Client: How does a small helical binder cover a site where greasy side chains lie among acids and arginines? The target is a ubiquitin-like protease family profile domain-containing protein from Bradyrhizobium.

Target sequence: MHHPRPSPVPGAQIGPSATVASSSHRSGPVLGPTQWLGDEHIQWDYELLAQELQQNHPDLAARTRFVDPLIAQMLRSPFKEVAERALGWVRHDTADFLFLPVSDASDTDRHQRGSHWSLLLVDRRDRGRPVAYHYDSTQGYNDRPAAELAGRLDANLQQAPIRQQQNSYDCGVFVADGTRELVRRLAARRPDLNLNNLVISRQALRDRLGAGVGFN

Starting minibinder: MSRRKRRRLKRKFRRLMRLLGPPPEIRREEFEEIVEAVEDDEERADRVEDEFDMYIEQLEERRRRRRRR

Consultant: It must bury nonpolar surface while leaving charges with partners or water. The binder's first helix meets the target's Ile71, Met74 and Trp89, its second lies by the target's Glu81 and Arg85, and its third runs from the target's Phe79 to Asp39 and Glu40. All structures and binding outcomes here are computed, not measured. Each step edits the best design so far, the baseline.

Client: What happens with L20I+Y55L?

Consultant: The pair is predicted to destabilize the complex greatly, so the baseline stays. Binder Leu20 rests against the target's Ile71, Met74 and Trp89, and binder Tyr55 against the target's Gln73 and Met74. Afterwards the binder cannot be placed reliably. Branching nearer the backbone at 20 or losing the ring at 55 could spoil the fit, but this step cannot separate them.

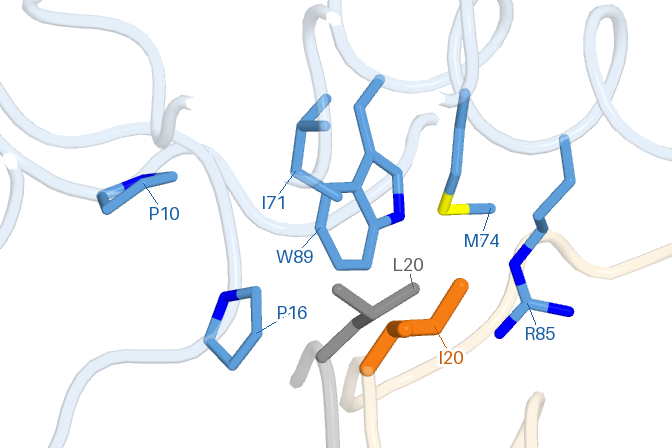
L20I with target Ile71, Met74 and Trp89, showing the old side chain in gray, the new in orange and target residues in blue. Here and below, any dashes link polar atoms that lie close in one sampled model; the description keeps to bonds found in a majority of the models.

Client: And E33K?

Consultant: It is predicted to bind more weakly and is dropped. Neither side chain at this second-helix position keeps a steady hold on the target, but the binder shifts and its Phe13 leaves target Arg85. Placing a positive charge near that arginine may be the cost.

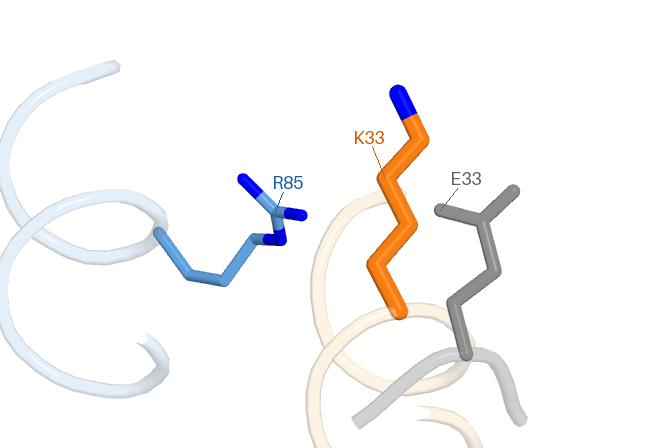
E33K with target Arg85.

Client: What about R18E+P22I?

Consultant: This design is predicted to bind much more tightly and becomes the baseline. In the binder's loop, Pro22 only grazes target Trp89, whereas Ile22 packs against it. Binder Phe13 and Glu30 also reach that indole, Glu30 with a hydrogen bond, though binder Phe52 leaves target Val82. Position 18 has no lasting contact either way. Enclosing the tryptophan plausibly helps, but neither edit is tested alone.

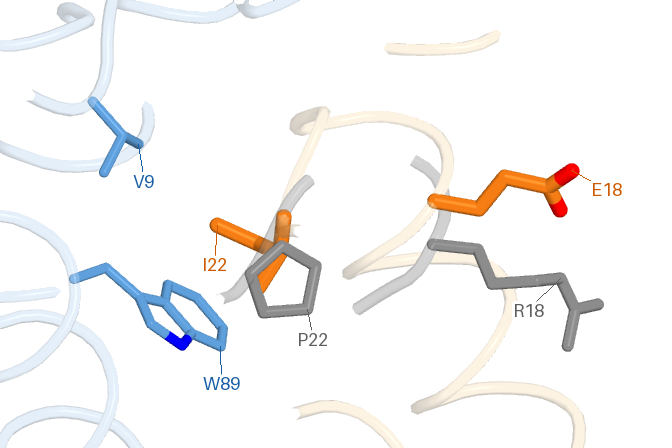
R18E+P22I with target Val9 and Trp89.

Client: How does R62E+R69S fare?

Consultant: It is predicted to bind far more weakly, and neither edit is kept. On the binder's third helix, Arg62 forms salt bridges with target Asp39 and Asp68, while the binder's terminal Arg69 hydrogen-bonds to target Ser27. The variant has no dependable placement. Glutamate would probably be repelled by those aspartates, although the serine may contribute.

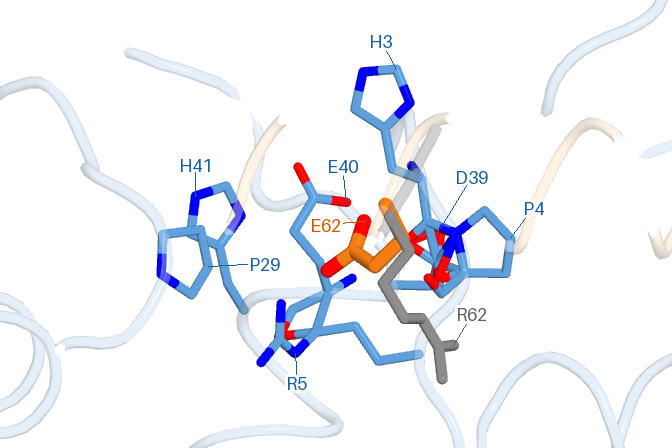
R62E laid onto the earlier design's pose, with target Asp39, Glu40 and His41.

Client: What does Y55Q do?

Consultant: It is predicted to destabilize the complex severely and is discarded. Binder Tyr55 lies across target Leu70, Gln73 and Met74; with glutamine, no convincing arrangement emerges. Glutamine can hydrogen-bond but lacks the broad ring that this patch seems to need.

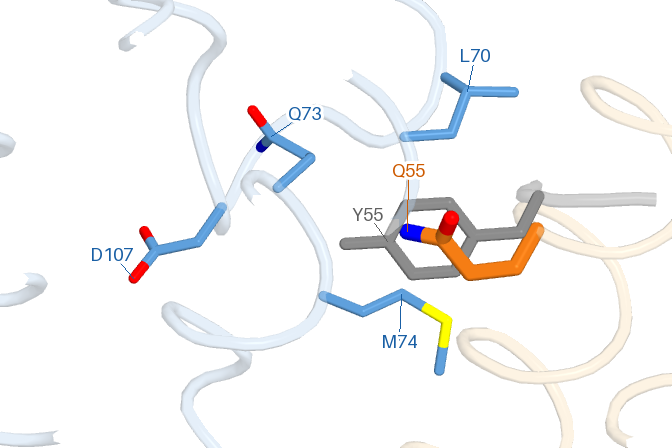
Y55Q with target Leu70, Gln73 and Met74.

Client: And L59G?

Consultant: The variant is predicted to bind more weakly, so leucine stays. Binder Leu59 covers target Leu70, which glycine hardly reaches. Binder Leu20 and Arg62 move onto that residue, apparently without making up the loss. Glycine may also loosen the third helix.

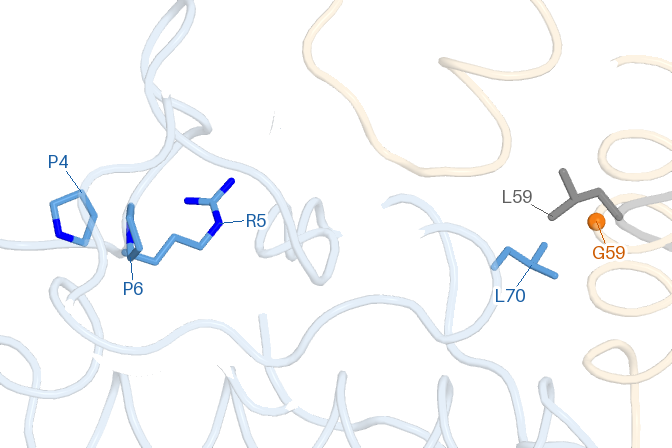
L59G with target Pro6 and Leu70.

Client: What comes of R62W?

Consultant: This edit is predicted to destabilize the complex greatly and is left behind. Binder Arg62 pairs with target Asp39 and Asp68, but with tryptophan the binding geometry becomes uncertain. Since nothing else changes, this position itself matters, probably because a bulky neutral ring cannot replace a flexible cation among acids.

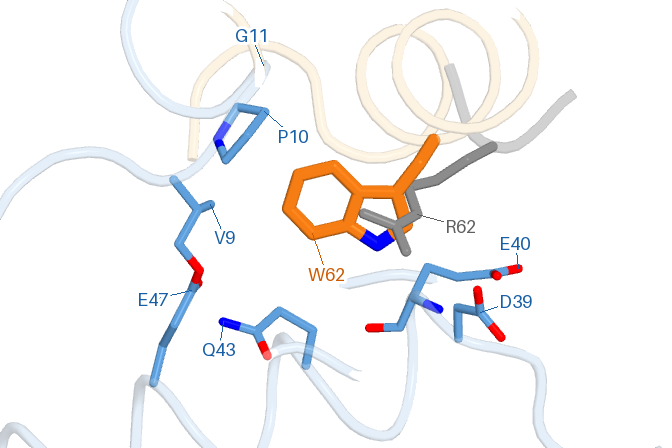
R62W with target Asp39, Glu40 and Gln43.

Client: What about F13L?

Consultant: It is predicted to bind about as tightly, and the baseline keeps phenylalanine. On the binder's first helix, Phe13 touches target Arg85 and Trp89; leucine retains only the tryptophan. Binder Ile34 also slips off target Glu81. A smaller hydrophobic side chain appears adequate here.

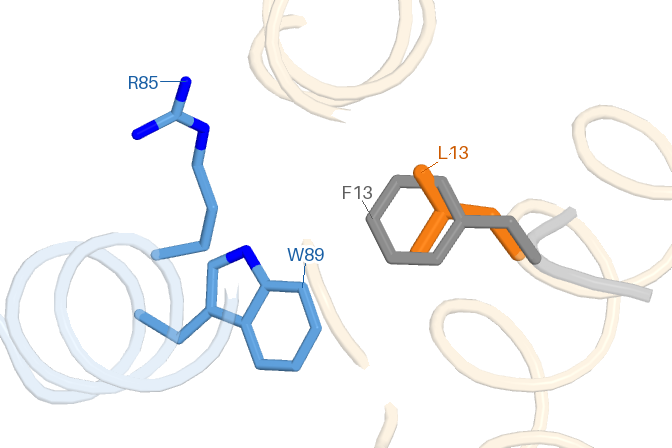
F13L with target Arg85 and Trp89.

Client: And P23V+R62F?

Consultant: The design is predicted to bind much more weakly and is set aside. Binder Pro23, in the loop, has no steady partner, while the binder's Arg62 again gives up its charge, and no trustworthy pose results. That fits the tryptophan result, although replacing proline could also disturb the loop.

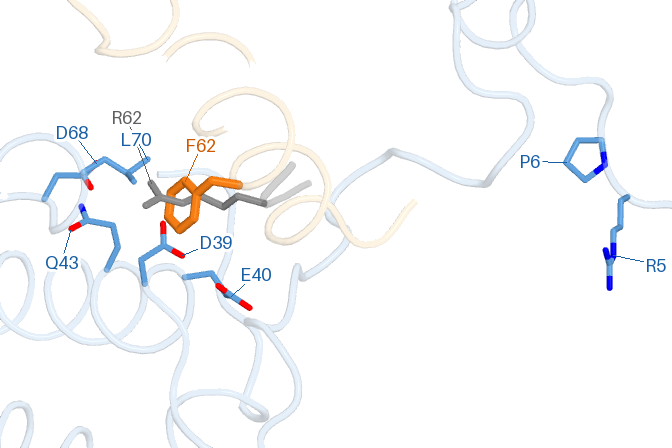
R62F with target Asp39, Gln43 and Asp68.

Client: How does E30I+R66H turn out?

Consultant: Together they are predicted to destabilize the complex markedly, so neither carries forward. Binder Ile30 still touches target Arg85 but lacks glutamate's hydrogen bond to target Trp89, from which binder Phe13, Met17 and Leu20 also withdraw. Binder Arg66 lies on target Trp44 and pairs with target Glu47; histidine meets target Pro29 instead. Either edit could be responsible.

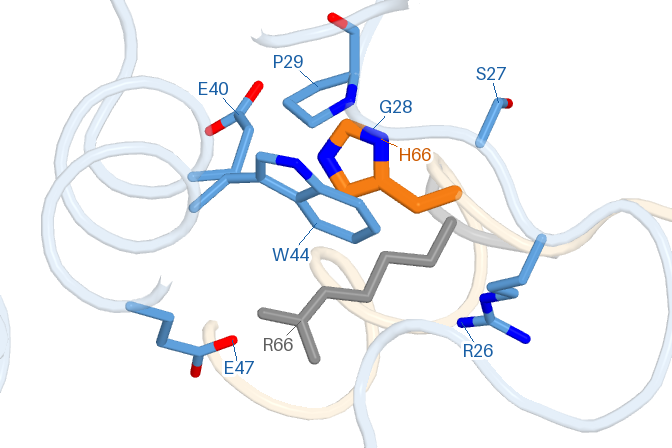
R66H with target Pro29, Trp44 and Glu47.

Client: What happens with R44T+R62Y?

Consultant: This variant is predicted to bind far more weakly, leaving the baseline unchanged. Binder Arg44 leans on target Phe79 and pairs with target Glu81, so these edits remove salt bridges from both ends of the third helix. The binder's position becomes unclear. Lost charge pairing is a likely cause, though each edit's share is unknown.

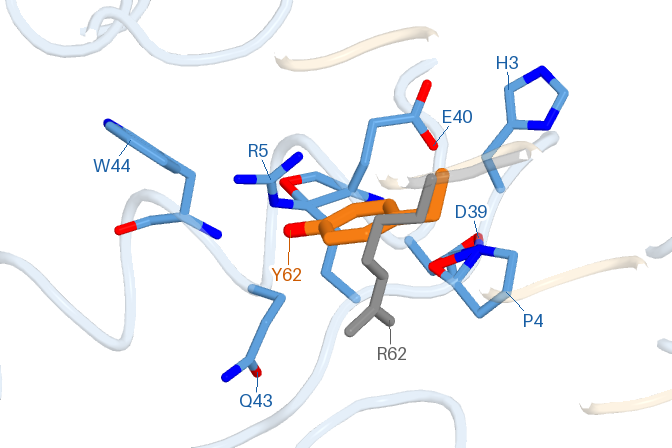
R62Y laid onto the earlier design's pose, with target Asp39, Glu40 and Gln43.

Client: And I34N+R69G?

Consultant: The combination is predicted to destabilize the complex greatly and is dropped. Binder Asn34 touches target Glu81 as isoleucine does, while binder Gly69 loses arginine's hold on target Ser27. Despite new contacts elsewhere, binder Phe13, Met17 and Leu20 all leave target Trp89. Uncovering that ring may explain the result, but cannot be assigned to one edit.

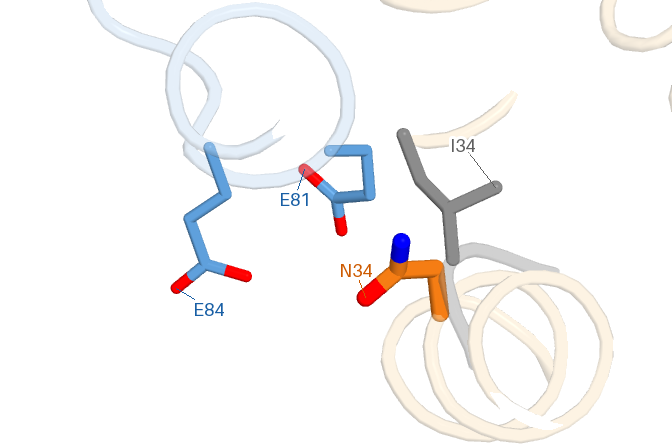
I34N with target Glu81 and Glu84, the old binder laid onto the new pose.

Client: What does Y55W give?

Consultant: It is predicted to bind much more weakly, so tyrosine remains. Binder Trp55 keeps target Gln73 and Met74 but loses target Leu70, and binder Glu30 stops packing against target Trp89. These modest changes hardly explain so large a penalty. With glutamine also disfavored, the site may need tyrosine's particular shape.

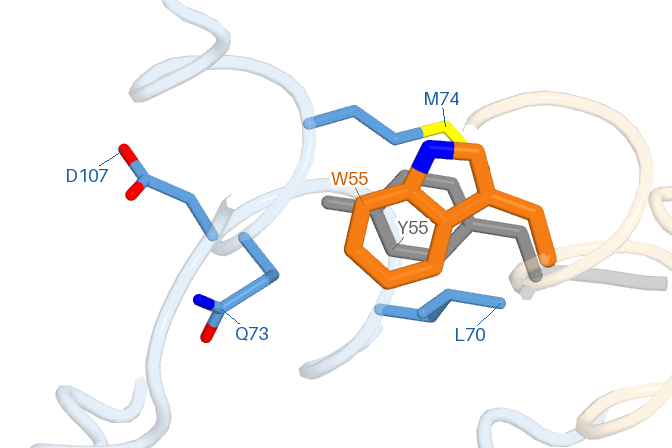
Y55W with target Leu70, Gln73 and Met74.

Client: How about L20F?

Consultant: The edit is predicted to stabilize the complex and joins the baseline. Binder Leu20 contacts target Ile71 and Trp89; phenylalanine keeps those and extends to target Asp68, Leu70 and Met74. The wider ring seems to fill this mostly nonpolar surface well enough to outweigh binder Arg69 leaving target Ser27 and binder Glu30 losing its packing on target Trp89.

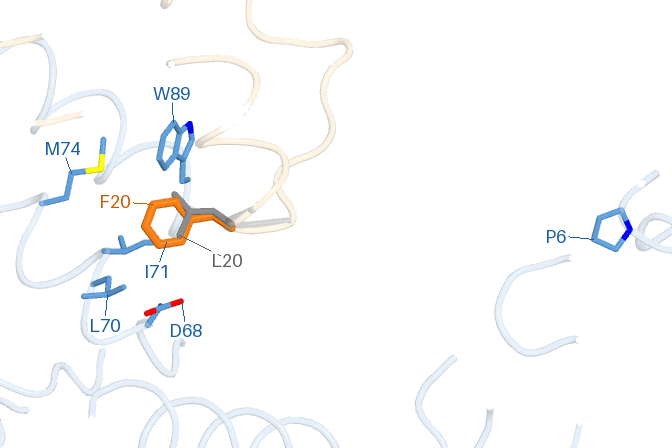
L20F with target Asp68, Leu70, Ile71, Met74 and Trp89.

Client: And Q58R?

Consultant: Predicted binding is essentially unchanged, so glutamine stays. Binder Gln58 sits against target Leu70 and Arg113. Arginine keeps the leucine contact and hydrogen-bonds to target Gln73 and the backbone of target Gln112, but brings its charge close to target Arg113. The new bonds and the repulsion may cancel.

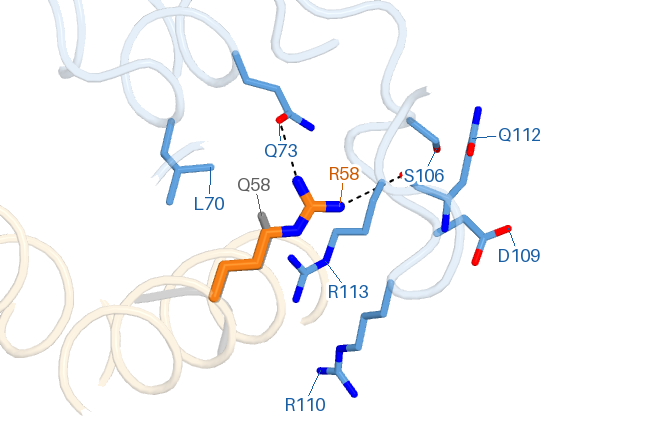
Q58R with target Leu70, Gln73, Gln112 and Arg113.

Client: What about F20M?

Consultant: With methionine the design is predicted to bind more weakly, and phenylalanine is retained. Of the patch under binder Phe20, methionine holds only target Ile71. Binder Leu16 also loses target Met74, and binder Phe13 loses target Arg85. A flat ring apparently covers this surface better than either methionine or leucine.

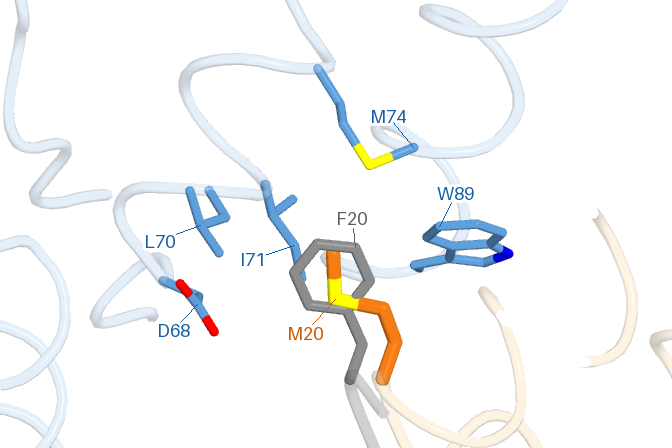
F20M with target Leu70, Ile71, Met74 and Trp89.

Client: What does V48Q do?

Consultant: It is predicted to destabilize the complex severely and is not kept. Both side chains touch target Phe79 and the pose holds, yet binder Glu33 loses a salt bridge to target Arg85, binder Phe20 leaves target Asp68, and binder Glu51 nears the like charge of target Asp107. The contacts explain this only partly; burying a polar amide against a phenyl ring may be costly.

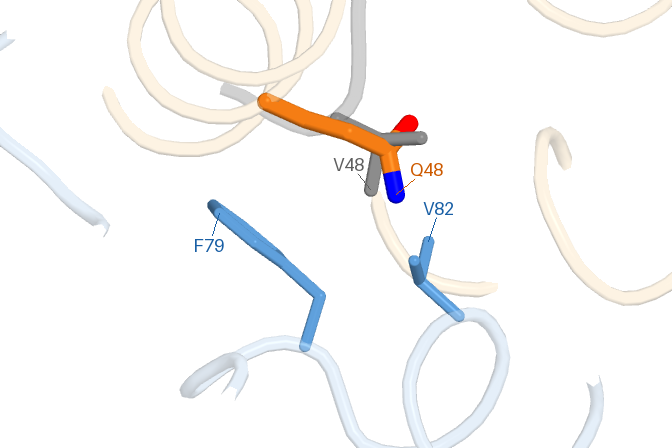
V48Q with target Phe79 and Val82.

Client: Which design comes out best overall?

Consultant: The one carrying R18E+L20F+P22I, which has a confidently modelled interface and is predicted to bind much more tightly than the start.

Final sequence: MSRRKRRRLKRKFRRLMELFGIPPEIRREEFEEIVEAVEDDEERADRVEDEFDMYIEQLEERRRRRRRR

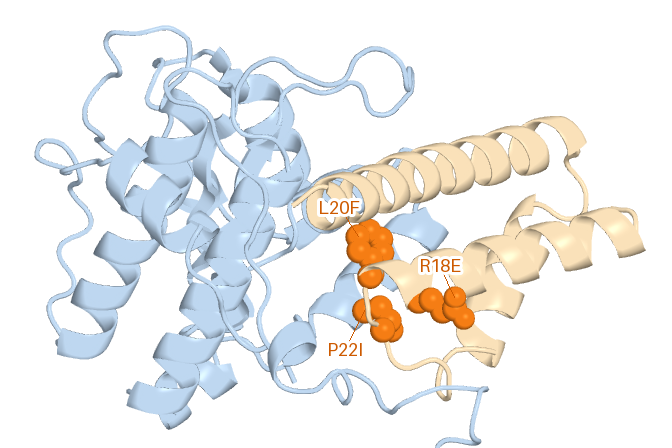
The whole final complex, with the target pale blue, the binder pale orange and the side chains changed by R18E+L20F+P22I as orange spheres.

Client: So what does this target want from a binder?

Consultant: The predictions favor a closely fitted nonpolar center flanked by complementary charges. In the center, they favor binder Phe20 spanning target Leu70, Ile71, Met74 and Trp89, with binder Tyr55 and Leu59 alongside, and a small hydrophobic Val48 against target Phe79. They also favor keeping target Trp89 enclosed by binder Met17, Ile22, a hydrogen-bonding Glu30 and either phenylalanine or leucine at 13, though support for Ile22 and Glu30 comes from paired edits.

At the edges, they favor binder Arg62 facing target Asp39 and Asp68, and an acid at 33 near target Arg85. Binder Arg44 and Arg66 look worth keeping, on less direct evidence. The predictions argue against aromatic or acidic replacements at 62, lysine at 33, glutamine at 48 or 55, tryptophan at 55, glycine at 59, and trading the ring at 20 for a flexible chain.